# Swapping side chains on a minibinder for a Gemmatimonadota protein

The target is a twin-arginine translocation signal domain-containing protein from Gemmatimonadota.

Target sequence: MPFSRRDFLSSLGVGAVAAANGVPLHGAVTPPEHLVPIAGDWDVSWVDRVKGKAKAVFDSPDIHDGAGMFRAIIWRENYKTIYGTPIDELSSVLVIRHSAIPMVMSDAFWAEYKLGKVEKIKDQQTKKWTEVNPFRVAPAGTPPQWAGYTLEAFLKSGGIILACNMAFGQMVGMVAEKHKLKQDEARTKALEGLIPGVILQPSGVFGVMRAQQAGCSYMVAS

Starting binder: MKEKPDFILAFMEGLDAFMEANGVDYEKLDLDDKKTAKVYLEGQQDFAEKYKKEFPDDGLYDF

The predicted pose of the binder on its target:
């Protein structure tokens, strides 16, 4: 009887047994085979952060006074207020796409490329076109109870911000035109202006659909 | 003819005024306090109704 301990263990496929037990790894659900990435450098790790008792994706194609951002924030606030659901049990995914894309850019970018003038958004104090991203952080003098209706507060509280790379091409185009750069060089420079924590996706549509496949309910948010 | 205000600023001002009028500490905004939470949620409804009446073509009232 030709029996070897090494041959026996090899025939069992020791590595595959762990997956067959159905035990969740790192609080994440193993994705279906058709949702395992096979190509590209796009960061889809945010999908594992879509978890908890309620999950929603907020589709924000337009700036519209920050409507998409506001709705993504107040949704979690209202679940907490009405049901007592902890914020860490509420997954809110904000997708900034199309003409909303300036919202994901730094204050320095807004100032350099005159996005306040382009978007016709005035600074509330000076009454001139804003030279900062008014959605990034609360303006000086904002009462503390209202300081949390901003992109950076959303990120710090565990919110997920996805941005459409096709729309981001508009920002790349502004850099290329102003500095007479080739597209690769302009993109490198434009990426320096992206708010830290925002995750570029190949398109905003992909981001919206993928979040729904992770269990998000969908909201037209702007 | 009224100029449309910045929505988030209008919301902040409307909610502070509503909560003050209803005797809760709007500066603290302690939503773990049941009275404050109830008044805050009522204030959201009051604000949305007033905003919709004044700016009916601006869909921001349905938050």
């Amino acid at each position: 009887m030709p029996f070897s301990r090494r041959d026996f263990l090899s025939s069992l496929g020791v590595g595959a047994v762990a997956a067959a037990n159905g035990v969740p790894l790192h609080g994440a659900v193993t994705p279906p085979e058709h949702l395992v990435p096979i190509a590209g450098d796009w960061d889809v790790s945010w999908v594992d952060r879509v978890k908890g008792k309620a999950k929603a994706v907020f589709d924000s194609p337009d700036i519209h006074d920050g409507a998409g951002m506001f709705r993504a924030i107040i949704w979690r606030e209202n679940y907490k207020t009405i049901y007592g659901t902890p914020i860490d049990e509420l997954s809110s995914v904000l997708v900034i796409r199309h003409s909303a894309i300036p919202m994901v850019m730094s204050d320095a970018f807004w100032a350099e490329y005159k996005l306040g003038k382009v978007e016709k958004i005035k600074d509330q104090q000076t009454k001139k076109w804003t030279e900062v991203n008014p959605f990034r952080v609360a303006p000086a003098g904002t009462p503390p109870q209202w300081a949390g209706y901003t992109l950076e507060a959303f990120l710090k509280s565990g919110g997920i911000i996805l941005a459409c790379n096709m729309a981001f091409g508009q920002m790349v185009g502004m850099v290329a035109e102003k500095h007479k750069l080739k597209q690769d060089e302009a993109r490198t420079k434009a990426l320096e202006g992206l708010i830290p924590g925002v995750i570029l996706q190949p398109s905003g549509v992909f981001g919206v659909m993928r979040a729904q496949q992770a269990g998000c309910s969908y909201m037209v948010a702007s | 003819m009224k100029e449309k205000p910045d929505f988030i600023l209008a919301f902040m001002e409307g909610l502070d005024a509503f909560m003050e009028a209803n005797g809760v500490d709007y500066e603290k905004l302690d939503l773990d306090d049941k009275k404050t939470a109830k008044v805050y949620l009522e204030g959201q409804q009051d604000f949305a109704e007033k905003y919709k009446k004044e700016f009916p073509d601006d869909g921001l009232y349905d938050f």

All structures and binding effects described here are computed predictions, not measurements.

## Design 1: F11M, E27Y and D32E

What happens when the binder takes F11M in its first helix, plus the loop swaps E27Y and D32E?

Prediction: The modelled interaction gets much weaker. Originally, the binder's F11 rests against target F70, I74 and W146, its E27 grazes target Q145, and its D32 forms a salt bridge with target K80. The variant cannot be placed reliably on the target. Losing the aromatic ring is a plausible cause, but no swap is tested alone here. The starting binder remains the running best.

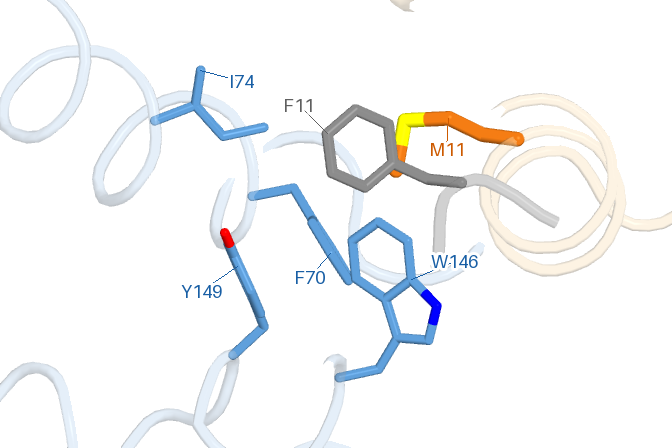
F11M, with the old side chain in gray, the new one in orange, and target F70, I74, W146 and Y149 in blue. Throughout, dashed lines are the polar contacts of just the one model drawn; the description keeps to bonds found in a majority of the models.

## Design 2: L9Y

How does the first helix respond to L9Y?

Prediction: The effect is positive. Tyrosine keeps leucine's contact with target Q124 and adds a hydrogen bond to target T142. A ring tipped with a hydroxyl may suit these polar loop residues better than a purely hydrophobic side chain. L9Y is carried forward into the running best.

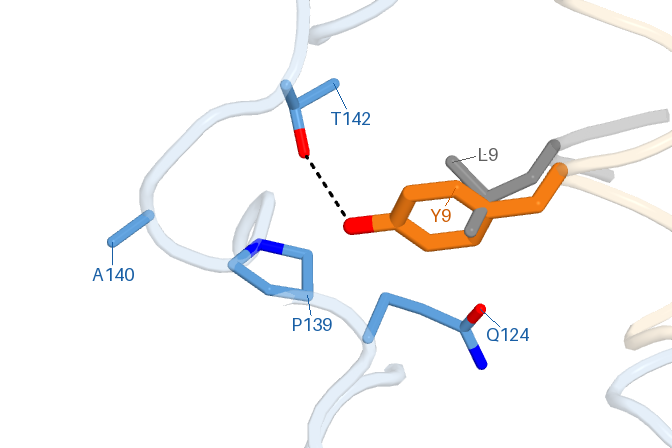
L9Y beside target Q124, P139, A140 and T142.

## Design 3: D6S, Y9L and Y26P

What if Y9L is combined with two loop swaps, D6S and Y26P?

Prediction: The effect is strongly negative. Binder S6 replaces a like-charge pairing with a hydrogen bond to target D65, and binder P26 settles against target Q145. However, the binder's L9 has no lasting contact, its K4 loses a salt bridge to D65, and its F7 stops resting against target D65 and F70. These losses may outweigh the gains. All three swaps are dropped.

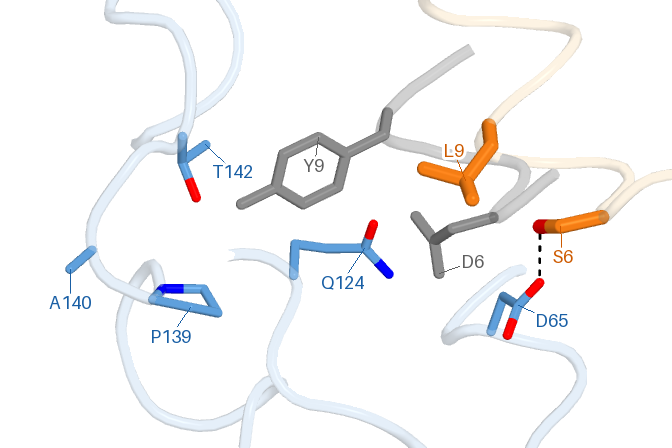
Y9L and D6S with target D65, Q124 and T142.

## Design 4: M12Q

What does M12Q do in the first helix?

Prediction: The modelled interaction weakens. Methionine touches target T142 and W146, while glutamine keeps only W146. Elsewhere, binder D58 gains a hydrogen bond to target H64, and binder F63 leaves target I74. A polar amide probably fits beside the tryptophan less well than methionine does. M12 stays.

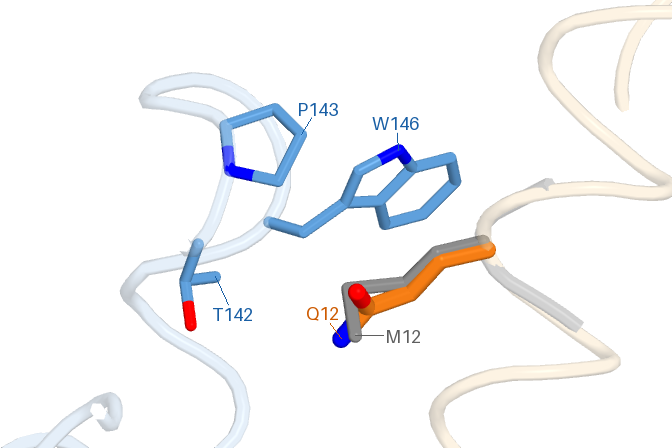
M12Q near target T142, P143 and W146.

## Design 5: K4R

Does K4R, in the binder's opening loop, make a difference?

Prediction: The modelled interaction is about the same. Both lysine and arginine form a salt bridge with target D65, suggesting that either positive side chain serves. The running best keeps K4.

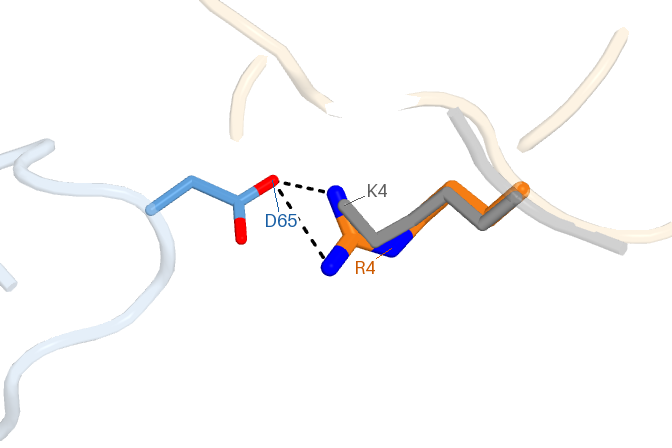
K4R next to target D65.

## Design 6: F11V

How does the binder fare with F11V alone?

Prediction: A much weaker modelled interaction results. Phenylalanine spans target F70, I74 and W146, but valine reaches only F70. Nearby contacts also shuffle, with binder M19 losing W146 and binder F7 moving from F70 to target A67. Valine is probably too short to cover this hydrophobic patch, and F11 is retained.

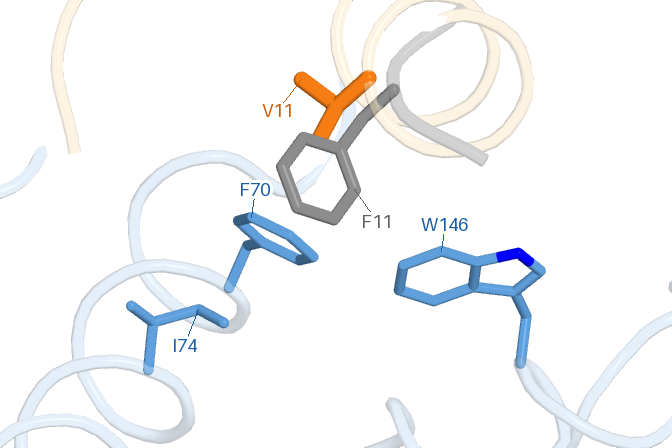
F11V with target F70, I74 and W146.

## Design 7: I8F, E27Q and D62E

What comes of I8F in the first helix, together with E27Q and D62E in the loops?

Prediction: The modelled interaction gets stronger. Where binder I8 touches only target F70, F8 also reaches target W146 and Y149. Binder Q27 still just brushes target Q145, and binder E62 meets target R71 through a backbone hydrogen bond in place of D62's salt bridge. The binder's M12 and F63 lose touch with target T142 and I74, respectively.

The wider aromatic packing is the likeliest explanation, although F8's share cannot be separated from the others. All three swaps join L9Y in the running best.

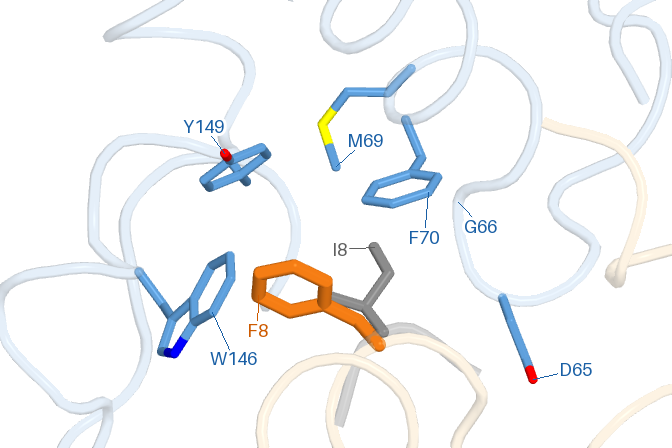
I8F among target residues including F70, W146 and Y149.

## Design 8: D6N, D32Y and Q44H

What follows from the loop swaps D6N and D32Y, plus Q44H in the second helix?

Prediction: The effect is large and negative. D6N removes a negative charge near target D65, but D32Y removes the charge that pairs with target K80, and Q44H replaces a hydrogen-bond partner of target N78. No dependable bound arrangement emerges, so the new contacts are unknown. Disrupted polar pairings may be responsible. The running best stands.

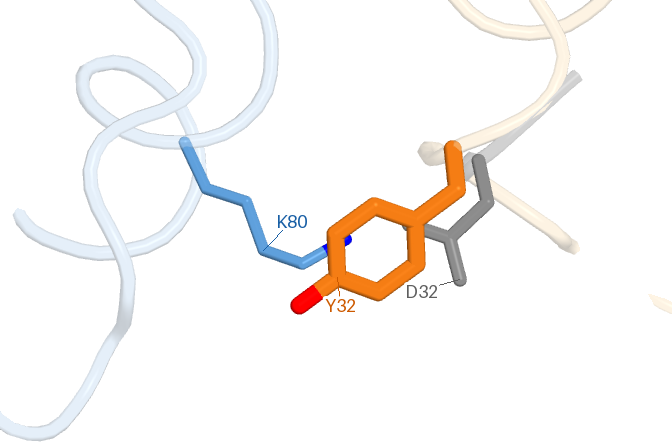
D32Y near target K80, with the variant laid onto the earlier design's pose.

## Design 9: D6S, F8I and M12H

How do D6S, F8I and M12H behave together, in and just before the first helix?

Prediction: Together they weaken the modelled interaction. Binder S6 makes a backbone hydrogen bond with target Q124, and binder H12 bonds to the backbone of target W146 and G148. Yet binder positions 8, 11 and 15 all lose W146, even as binder Y9 gains it, and the salt bridge from binder K4 disappears. The new bonds apparently do not repay the lost packing. None of the swaps is kept.

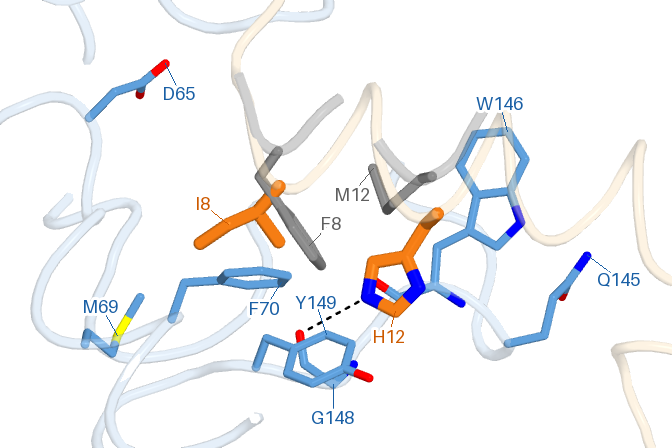
M12H and F8I with target F70, W146, G148 and Y149.

## Design 10: F11I

What about isoleucine in the first helix, through F11I?

Prediction: The modelled interaction becomes far weaker. In the running best, binder F11 touches target F70 and W146, whereas I11 keeps only F70. Binder M19 also loses W146. This echoes the valine result and suggests that hydrophobicity is not enough here without the reach and flat face of a ring. F11 stays.

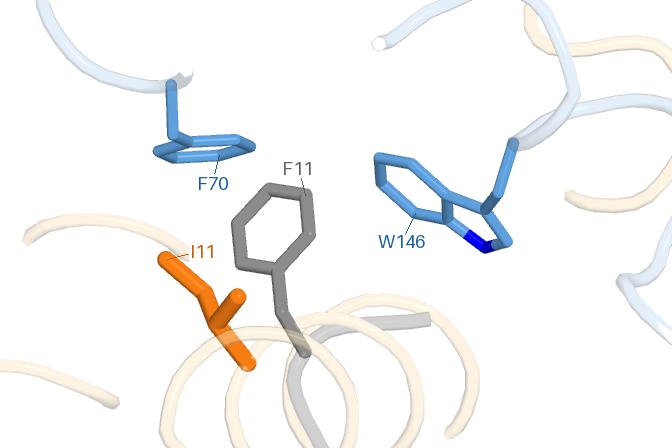
F11I alongside target F70 and W146.

## Design 11: D32E

What does the loop swap D32E do by itself?

Prediction: The effect is essentially neutral. The longer glutamate preserves the salt bridge to target K80, though binder K4 loses its own to target D65. D32 is retained. This tolerance hints that the other swaps drive the outcome of design 1, although the surrounding sequence now differs.

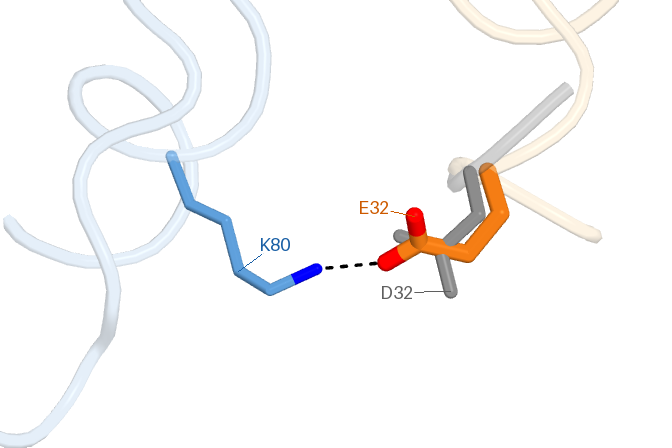
D32E beside target K80.

## Design 12: F8A, Q27Y and L29E

Where does F8A lead when paired with Q27Y and L29E in the loop between the helices?

Prediction: The modelled interaction weakens sharply. Alanine lacks the ring that binder F8 sets against target F70, W146 and Y149. L29E puts a charge where leucine lies against target Q145 and W146, while Q27Y alters a marginal contact. Lost hydrophobic packing is a reasonable guess, but there is no trustworthy model of the complex to check it against. The running best is unchanged.

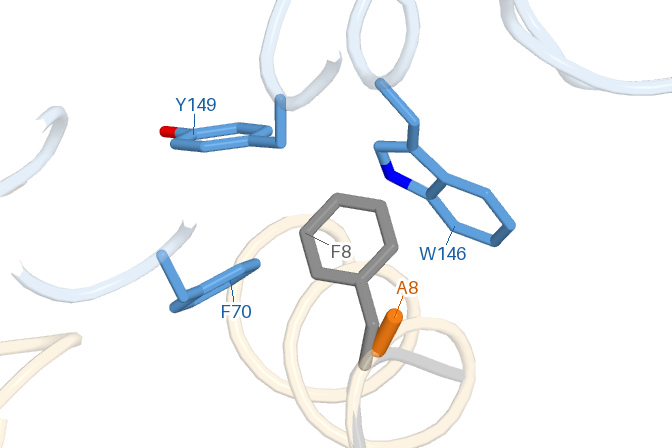
F8A with target F70, W146 and Y149.

## Design 13: Y40R

How does Y40R play out in the second helix?

Prediction: Its effect is strongly negative. Binder Y40 hydrogen-bonds to target E77 and Y149 and lies against target E77 and W146. Arginine forms a salt bridge with E77 and keeps the links to W146 and Y149, while binder M19 loses W146. These contacts do not readily explain so large a drop. Perhaps the rigid ring fits in a way that a flexible, charged chain cannot. Y40 stays.

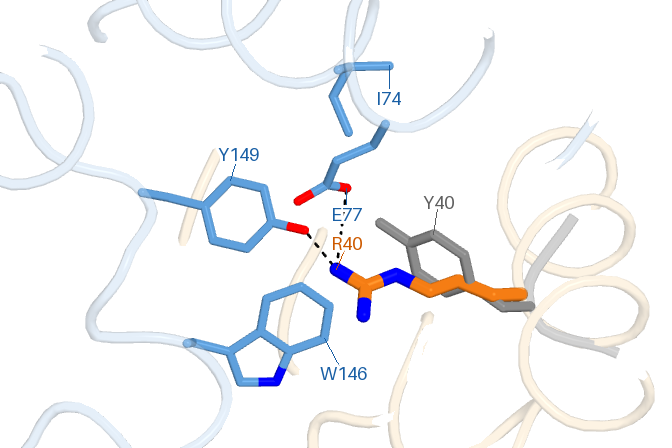
Y40R among target I74, E77, W146 and Y149.

## Design 14: L29M

What changes with L29M in the central loop?

Prediction: The modelled interaction holds roughly steady. Methionine lies against target Q145 and W146 just as leucine does, although binder M19 slips off W146. Either hydrophobic side chain seems adequate, and the running best keeps L29.

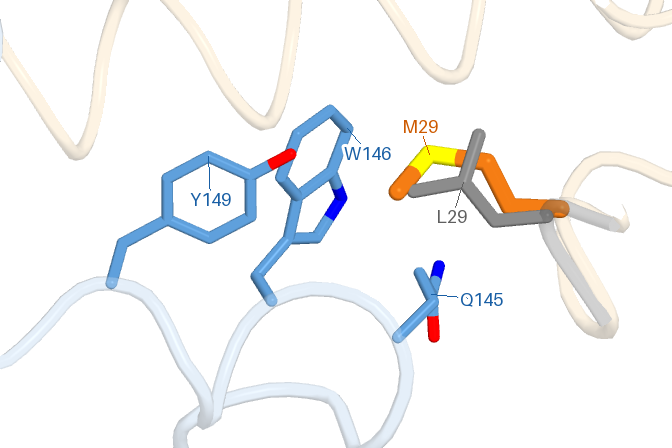
L29M near target Q145, W146 and Y149.

## Design 15: F8I, Y9L and L15M

What if the first helix takes F8I, Y9L and L15M at once?

Prediction: The modelled interaction is much weaker. Binder I8 keeps target F70 but trades target W146 and Y149 for D65 and A67. The binder's L9 still meets target Q124, and its M15 still meets W146. The first two swaps undo earlier aromatic additions, so the missing rings are plausible causes, though L15M may contribute. All three are discarded.

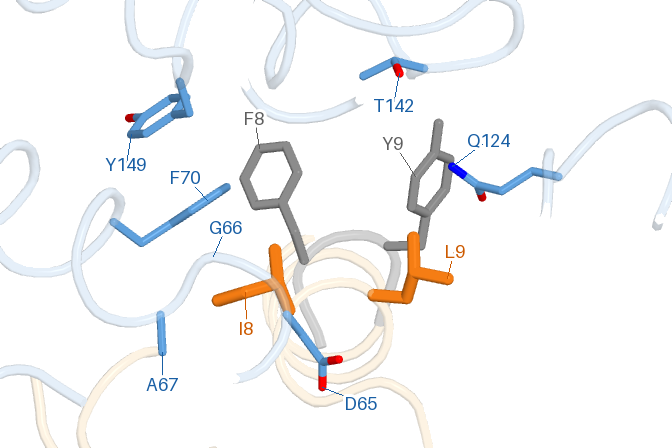
F8I and Y9L with target D65, A67, F70, Q124, T142 and Y149.

## Design 16: Q44H, L60H and E62H

What is the result of Q44H in the second helix, with L60H and E62H in the binder's tail?

Prediction: The effect is heavily negative. Before the swaps, binder Q44 hydrogen-bonds to target N78, binder L60 nestles against target H64, D65 and A67, and binder E62 has a backbone hydrogen bond with target R71. The variant's position on the target is too uncertain to read contacts from. Q44H also appears in design 8, which makes it a suspect, but it is never tested alone. The running best is kept.

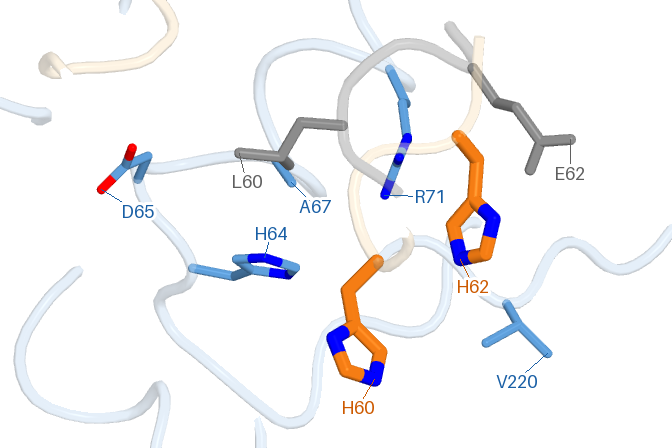
L60H and E62H near target H64, D65, A67 and R71, with the variant laid onto the earlier design's pose.

## The binder with I8F, L9Y, E27Q and D62E

Design 7 is the best overall, with a modelled interaction far stronger than that of the starting binder.

Final sequence: MKEKPDFFYAFMEGLDAFMEANGVDYQKLDLDDKKTAKVYLEGQQDFAEKYKKEFPDDGLYEF

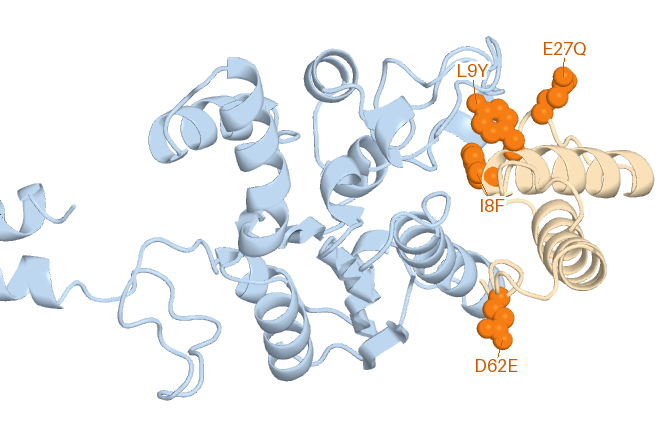
The whole final complex, with the target in pale blue, the binder in pale orange, and the side chains that differ from the start as orange spheres.

## What this target wants from a binder

The predictions favor aromatic rings against the target's F70, W146 and Y149. The clearest evidence is at binder F11 and Y40, where single swaps greatly weaken the modelled interaction. Phenylalanine also looks preferable at binder position 8, though it only ever changes alongside other residues. Tyrosine is favored over leucine at position 9, but its hydrogen bond to target T142 is absent from the final model, so the reason is uncertain.

Around target W146, the favored binder places hydrophobic M12, L15, M19 and L29, plus a hydrogen bond from D16. Further out, it pairs a positive residue at position 4 with target D65 and a negative one at position 32 with target K80. Conservative swaps at binder positions 4, 29 and 32 make little predicted difference.

The predictions argue against valine or isoleucine at binder position 11, glutamine at 12 and arginine at 40. More tentatively, they favor leaving binder Q44 and L60 alone. Throughout, a new hydrogen bond or salt bridge appears to be a poor trade for an aromatic ring's fit against target W146.